A lysine on one strand of the target, large ribosomal subunit protein uL24c from Porphyra purpurea, met the starting nanobody with its charge, its hydrocarbon stem and its backbone. All structures and binding effects described here were model predictions, and experiments might show otherwise.

Target sequence: MKSSLIKNTVNKKVKFKKGDLVQILSGSDKKKTGEIIAIIHKTSKVIVKGINLKVEASKDLSKKVETGEITKFEAPIHSSNVMLFSQKNNISSRF

Starting nanobody: EVQLVESGGGLVQAGGSLRLFCAASGFTFSDYSMAWLRQAPGKRREWVADIDYSGSTEYADSVKDRFTISRDNAKNTVSLQMNSLKPEDTAIYFCARAKDPVTDDGYVTRVRYGYWGQGTQVTVSS

Predicted starting complex, target first:
């Protein structure tokens, strides 16, 4: 055990942060823009407002979801499918 | 007691228009996201559109550009303007309220629609 050499270093795996405006590069939402509302570092995914919308009936354990709620949410997408979008320059940061 | 009362349904020809209304009472209307859901015969209830406390709207792909949701917080009403109606739009339409109110600080990434009214029938003939 080399506890004296252990560094508590946190490496960011995802280069984006919450609040970044991004543009979608592929899929059914291609060219749409949105703000990152969550980052999932372990899987390198982001949640972007208004993007990859999903709607589910209640997933009650009873399987028979007779009076189940309807849940609407943005599903995560991989961060490789987005790029920073800067409104200040009116040009995306494609470099 | 939470009450949501839908109206404005009816029979309309394909390509026509209809406007639905929802009167809400029994809660602080301006604190909640509101939605329209629909259920066609033999199918599950589906989400159609919603509008949050700030007036931001979202739509199912099947109705985008044809339907417009709006709210009037002074009158505690939600409306759904439906244009270019298709036979596939035939359903009972329900006004729904989010289960939880919006808090001051956050994006609400998961909205659960857990209250709805008795519904109003929309029938679109070909």
């Amino acid at each position: 055990m080399k506890s004296s050499l252990i560094k508590n270093t946190v490496n960011k795996k995802v280069k984006f942060k919450k609040g970044d405006l991004v543009q979608i590069l592929s899929g059914s939402d291609k060219k749409k823009t949105g703000e990152i509302i969550a980052i999932i570092h372990k899987t390198s995914k982001v949640i972007v407002k208004g993007i990859n919308l999903k709607v589910e009936a209640s997933k009650d354990l009873s399987k028979k979801v007779e009076t189940g709620e309807i849940t609407k949410f943005e599903a995560p997408i991989h961060s490789s499918n987005v790029m920073l979008f800067s409104q200040k320059n009116n040009i995306s940061s494609r470099f | 007691e939470v009450q949501l009362v839908e109206s404005g349904g009816g029979l309309v020809q394909a390509g026509g228009s209809l406007r639905l209304f929802c009167a809400a009472s029994g809660f602080t209307f301006s604190d909640y996201s509101m939605a329209w859901l629909r259920q066609a015969p033999g199918k599950r209830r589906e989400w159609v559109a919603d509008i949050d406390y700030s007036g931001s709207t979202e739509y199912a792909d099947s109705v985008k550009d044809r339907f417009t949701i709006s709210r009037d917080n002074a009158k505690n009403t939600v409306s759904l303007q439906m244009n270019s109606l298709k036979p596939e739009d035939t359903a009972i339409y329900f006004c729904a309220r989010a289960k939880d109110p919006v808090t001051d600080d956050g994006y609400v990434t998961r909205v659960r629609y857990g209250y709805w009214g008795q519904g109003t029938q929309v029938t679109v003939s070909s």

That lysine was Lys72, with each chain numbered sequentially rather than by an antibody scheme. It formed salt bridges with the binder's Asp50 and Glu58 in CDR2 and rested against framework Trp47. In CDR3, the binder's Val111 and Tyr113 made backbone hydrogen bonds to target Lys72 and Ile70, respectively. Every swap was made in the binder, on the best design so far, called the baseline.

## Design 1: Arg110Phe and Arg112Asn

The Arg110Phe, Arg112Asn variant showed far poorer predicted binding. In CDR3, Arg110 had lain against target Thr71 and Phe73, while Arg112 touched Thr71 and paired with Glu69. The variant could not be placed reliably, and neither swap could be singled out.

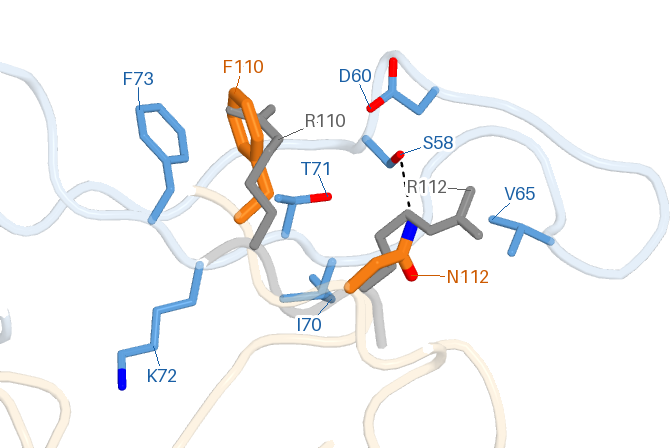
Arg110Phe and Arg112Asn near target Thr71, Lys72 and Phe73, with old side chains gray, new ones orange and target residues blue. Dashes in these pictures mark polar contacts in a single prediction; the description keeps to bonds found in a majority of the models.

## Design 2: Glu58Trp, Val111Phe and Arg112Tyr

With Glu58Trp, Val111Phe and Arg112Tyr, the binder was predicted to grip the target worse. Aromatic rings replaced the charged partners of target Lys72 and Glu69, along with the backbone-paired valine. Their combined bulk may have fitted poorly, but the pose was too uncertain to tell.

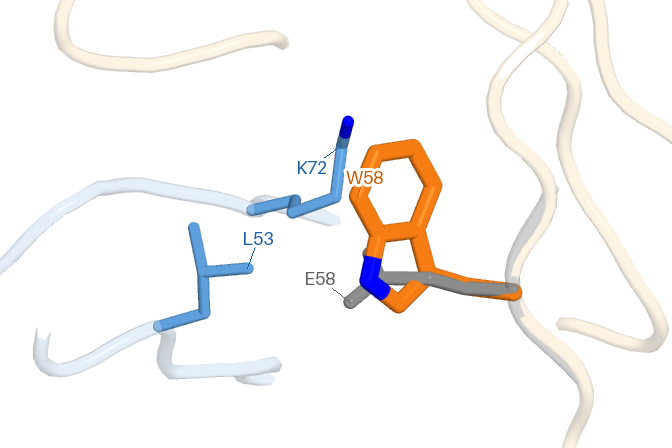
Glu58Trp near target Leu53 and Lys72, with the old binder laid onto the new pose.

## Design 3: Ser33Tyr and Ser56Phe

Ser33Tyr in CDR1 and Ser56Phe in CDR2 strengthened predicted binding. Neither serine had made steady contact. Now Tyr33 hydrogen-bonded to target Lys49, Phe56 lay against it, and binder Asp52 gained a salt bridge to it. Longer side chains apparently brought this lysine within reach, and the pair entered the baseline.

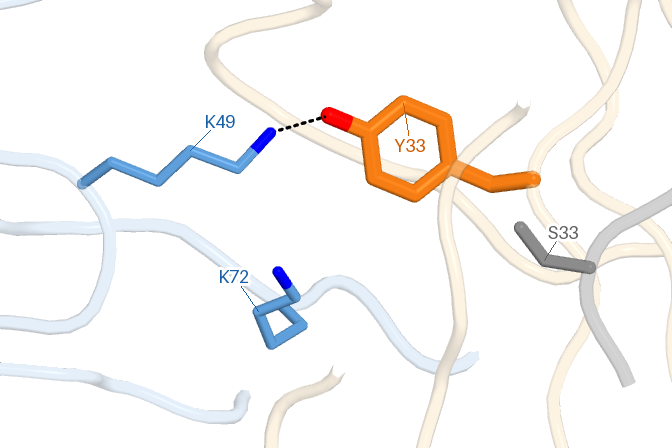
Ser33Tyr near target Lys49 and Lys72.

## Design 4: Tyr113Ile

When Tyr113Ile was introduced, modelled binding was greatly weakened, and no dependable pose remained. Tyr113 had bonded to target Ile70 through its backbone, which isoleucine could also do, so that contact did not explain the loss.

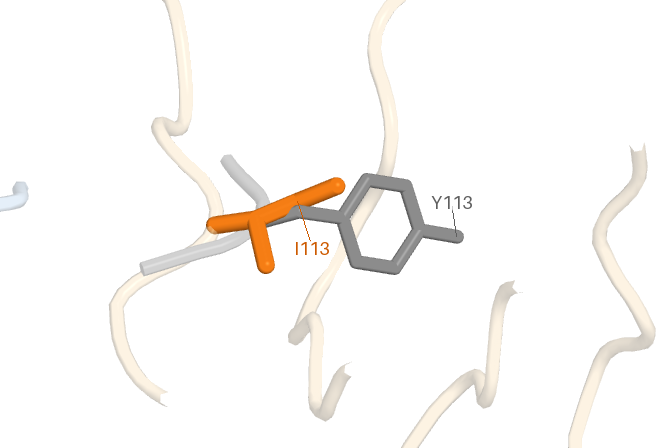
Tyr113Ile, with the old binder laid onto the new pose and no target residue close enough to draw.

## Design 5: Tyr113Met

Following Tyr113Met, the complex showed severely impaired computed binding, again with an uncertain pose. A flexible chain served no better than a branched one, suggesting that the tyrosine side chain helped position CDR3 for its backbone bond to target Ile70.

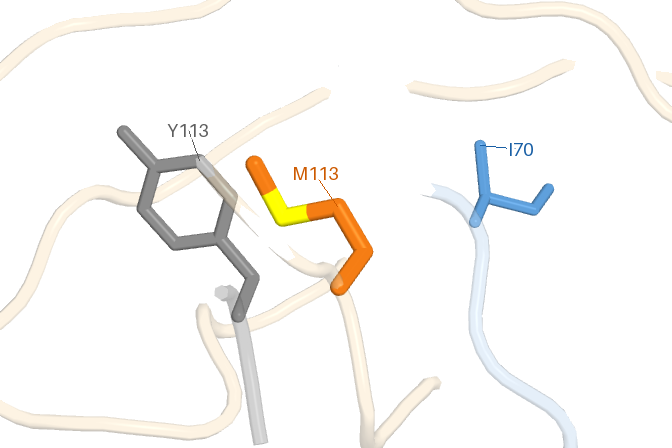
Tyr113Met beside target Ile70.

## Design 6: Thr109Val and Gly114Arg

Relative to the baseline, Thr109Val with Gly114Arg seemed to leave predicted complex formation unaffected. Val109 only grazed target Ile37, where threonine had packed. Arg114 formed a salt bridge with target Glu69 while binder Lys99 lost its own, so one cation may simply have replaced another. Neither swap was kept.

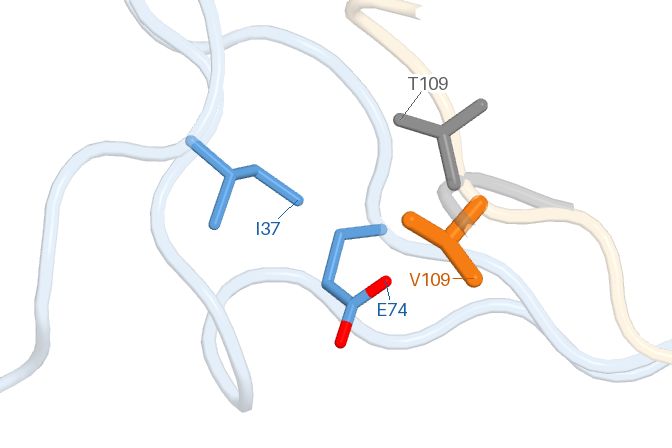
Thr109Val near target Ile37 and Glu74.

## Design 7: Lys99Asn

The Lys99Asn variant showed essentially unchanged predicted binding and was not kept. This CDR3 position traded its salt bridge to target Glu69 for a hydrogen bond, while binder Arg112 took up the charge pairing, probably compensating.

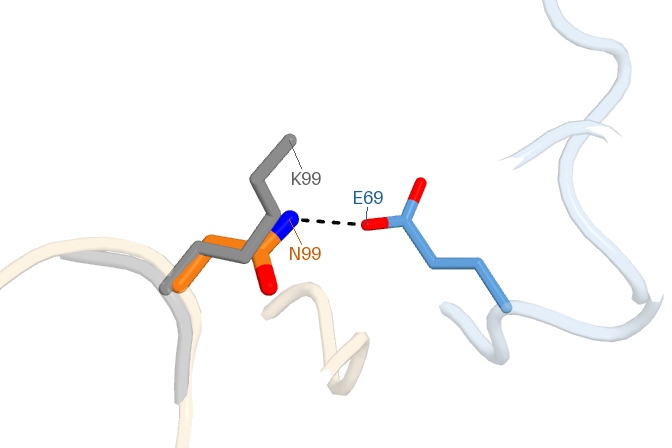
Lys99Asn beside target Glu69.

## Design 8: Pro101Ile

With Pro101Ile, the binder was expected to grip the target far worse. Pro101, in CDR3, had no steady target contact and the variant had no trustworthy pose, so the contacts offered no explanation.

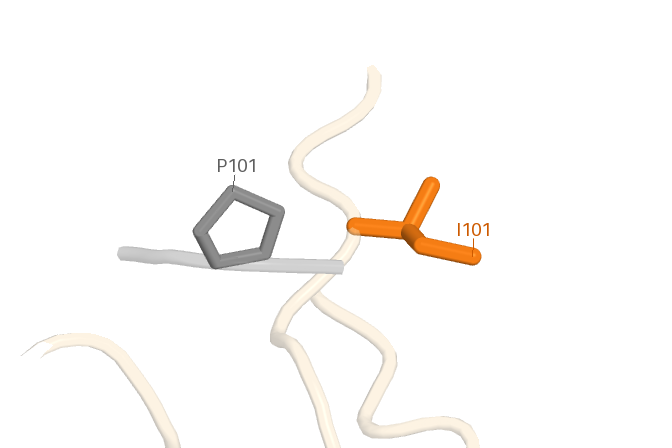
Pro101Ile, with the old binder laid onto the new pose and no target residue close enough to draw.

## Design 9: Arg112Met

The CDR3 swap Arg112Met left modelled binding about as it was and was not adopted. In this baseline the arginine only leaned on target Thr71. Methionine leaned on Glu69 instead, and binder Lys99 lost its salt bridge there. A charge at position 112 therefore appeared dispensable.

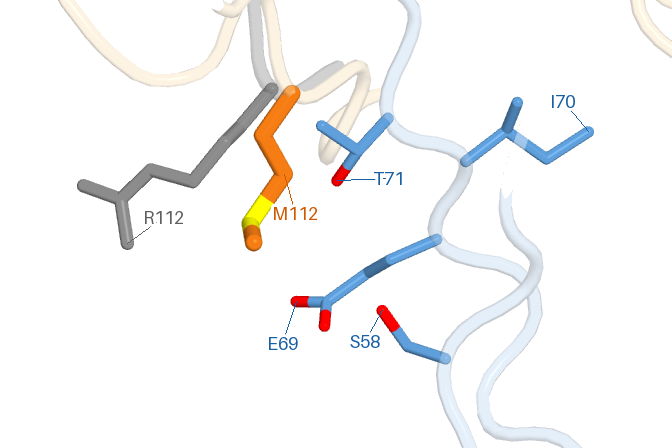
Arg112Met near target Glu69, Ile70 and Thr71.

## Design 10: Tyr107Arg, Val111Tyr and Tyr113Met

When Tyr107Arg, Val111Tyr and Tyr113Met were introduced, predicted binding was sharply weakened and the pose became unreliable. Tyr107 had covered target Ile37, and the other two had paired with the target's backbone. Tyr113Met had been very damaging alone and could have accounted for the loss.

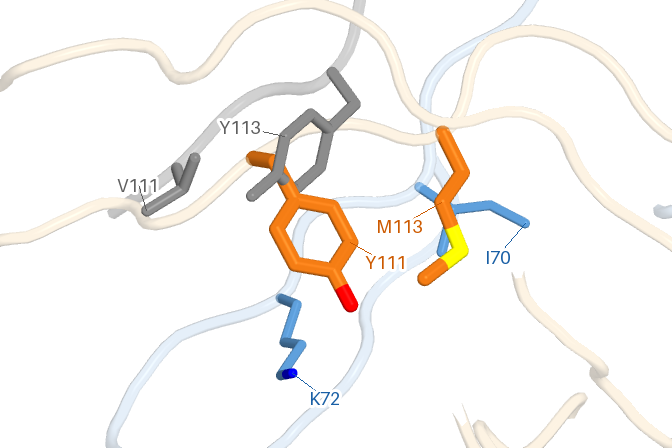
Val111Tyr and Tyr113Met near target Ile70 and Lys72.

## Design 11: Thr57Ala, Glu58Leu and Asp105Gly

Following Thr57Ala, Glu58Leu and Asp105Gly, the complex showed improved computed binding, and all three joined the baseline. Glu58 had bridged to target Lys72 and hydrogen-bonded to the backbone of Gly50, but it also sat near the like charge of Glu74. Leucine gave up those bonds and kept the packing on target Gly50 and Leu53, plausibly relieving repulsion.

Ala57 and Gly105 made no steady contact, although they could have contributed indirectly. Binder Tyr107 gained contact with target Glu74, while binder Tyr33 and Asp52 lost their bonds to target Lys49.

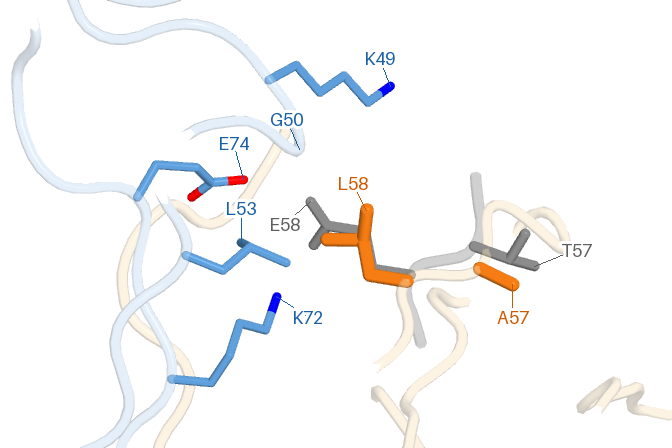
Glu58Leu and Thr57Ala near target Gly50, Leu53, Lys72 and Glu74.

## Design 12: Asp50Trp, Lys99His and Tyr107His

Relative to the baseline, Asp50Trp, Lys99His and Tyr107His seemed to strongly disfavor the modelled complex, leaving its arrangement uncertain. Asp50 and Lys99 had paired with target Lys72 and Glu69, and Tyr107 had touched target Ile37, Lys49 and Glu74. Replacing a small acid with a bulky ring beside Lys72 was a plausible cause, though it was never tested alone.

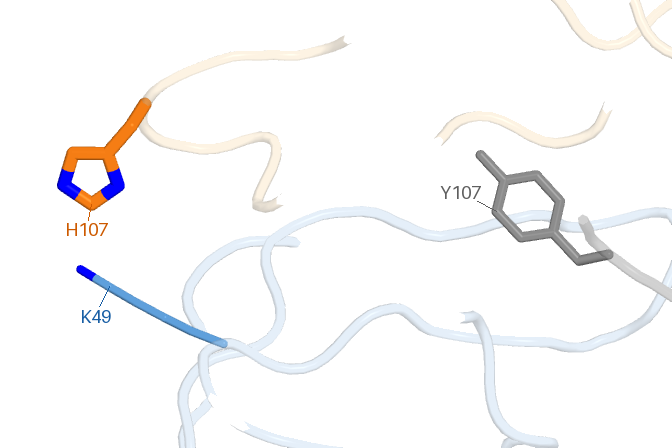
Tyr107His near target Lys49, with the old binder laid onto the new pose.

## Design 13: Thr109Arg, Arg110Phe and Arg112Val

The Thr109Arg, Arg110Phe, Arg112Val variant showed about the same predicted binding and was set aside. Position 109 shifted from target Ile37 to Ile47 and Pro76. Phe110 lost arginine's salt bridge to target Glu56 but still covered Thr71 and Phe73, and Val112 touched target Glu69 and Thr71. Phenylalanine was thus tolerable here, suggesting that design 1 had suffered from Asn112 or from its different sequence context.

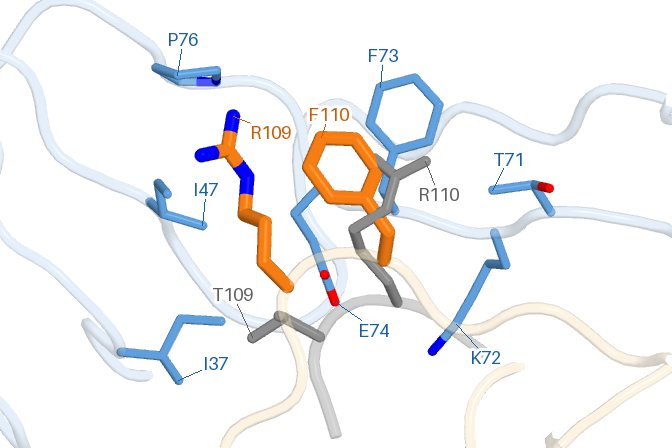
Thr109Arg and Arg110Phe near target Ile37, Ile47, Thr71, Phe73 and Pro76.

## Design 14: Phe56Ala and Arg110Tyr

With Phe56Ala and Arg110Tyr, the binder's predicted grip worsened. Alanine scarcely reached target Lys49, where the ring had rested. Tyr110 kept contact with target Phe73 but lost Thr71 and the Glu56 salt bridge. Thinner packing at either site could have been responsible.

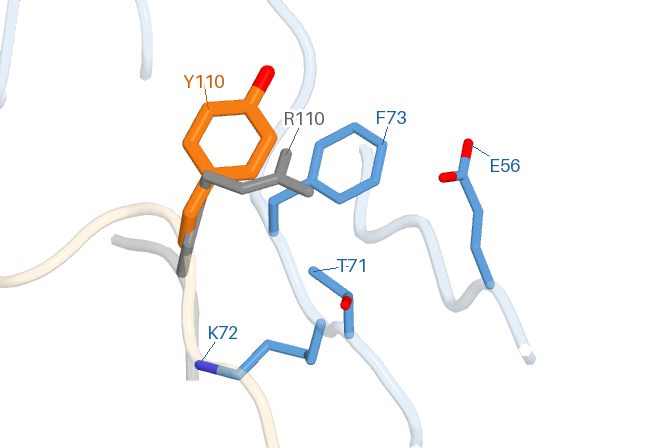
Arg110Tyr near target Glu56, Thr71 and Phe73.

## Design 15: Tyr33Trp, Asp50Glu and Phe56Gln

Tyr33Trp in CDR1, with Asp50Glu and Phe56Gln in CDR2, weakened computed binding. Position 33 still only brushed target Lys72, Glu50 kept the salt bridge to it, and Gln56 replaced ring packing on target Lys49 with a hydrogen bond. Binder Leu37 and Arg45 lost contact with target Ile70. New polar bonds apparently did not repay the lost packing.

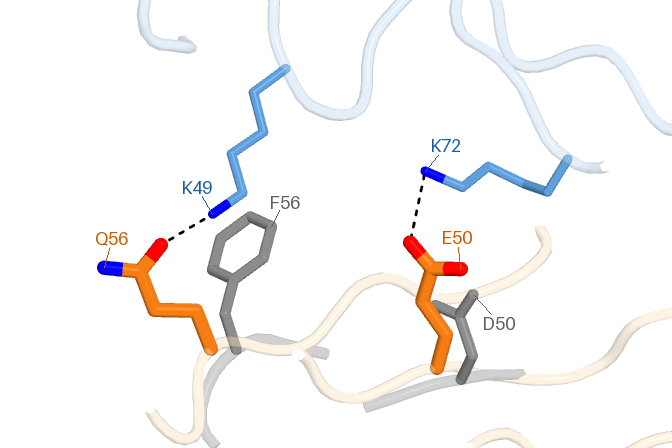
Asp50Glu and Phe56Gln near target Lys49 and Lys72.

## Design 16: Pro101Val

When Pro101Val was introduced, predicted binding improved, and the swap was kept. Like proline, valine made no steady target contact. However, binder Asp104 gained a salt bridge and a backbone hydrogen bond with target Lys18, and binder Asp52 regained target Lys49, while some packing elsewhere was lost. Valine may have reshaped CDR3, but the contacts did not explain why the similar isoleucine had fared so differently on an earlier baseline.

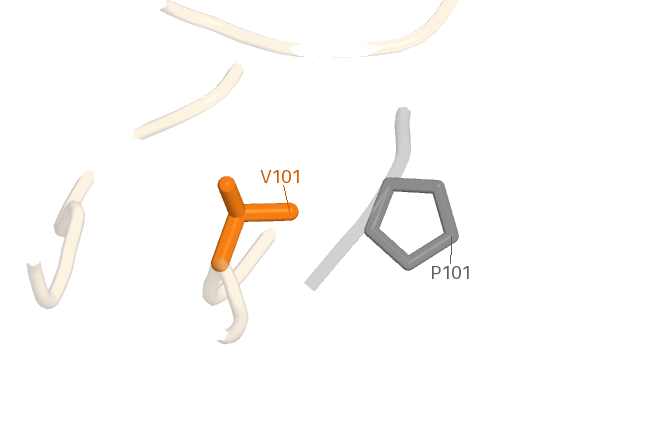
Pro101Val, with the old binder laid onto the new pose and no target residue close enough to draw.

## What the predictions favored

Design 16 was the best overall, with far better predicted binding than the start. It carried Ser33Tyr, Ser56Phe, Thr57Ala, Glu58Leu, Pro101Val and Asp105Gly.

Final nanobody: EVQLVESGGGLVQAGGSLRLFCAASGFTFSDYYMAWLRQAPGKRREWVADIDYSGFALYADSVKDRFTISRDNAKNTVSLQMNSLKPEDTAIYFCARAKDVVTDGGYVTRVRYGYWGQGTQVTVSS

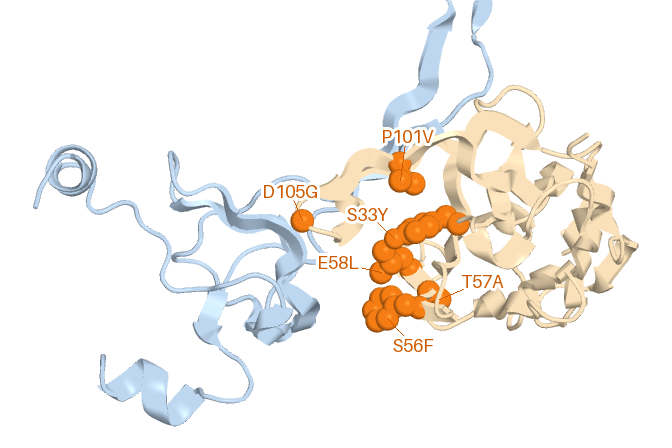
The final complex, with the target pale blue, the binder pale orange and side chains that differ from the start as orange spheres.

The predictions favored a binder whose CDR3 backbone paired with target Ile70 and Lys72 through Tyr113 and Val111, with framework Leu37, Arg45 and Trp47 packed alongside. Target lysines were best met with both charge and nonpolar surface: binder Asp50 and Trp47 for Lys72, and Asp52 and Phe56 for Lys49. Leucine suited binder position 58, near target Glu74, although the evidence for it, as for Tyr33 and Phe56, came from combined swaps.

In CDR3, the models favored valine at 101, retaining Tyr107 against target Ile37, and a side chain at 110 covering both target Thr71 and Phe73. Rearranging charges around target Glu69 brought no gain. The clearest changes to avoid were isoleucine or methionine at binder position 113 and isoleucine at 101. Less certainly, the predictions also discouraged removing the ring at 56 or placing bulky aromatics at 50 or 111.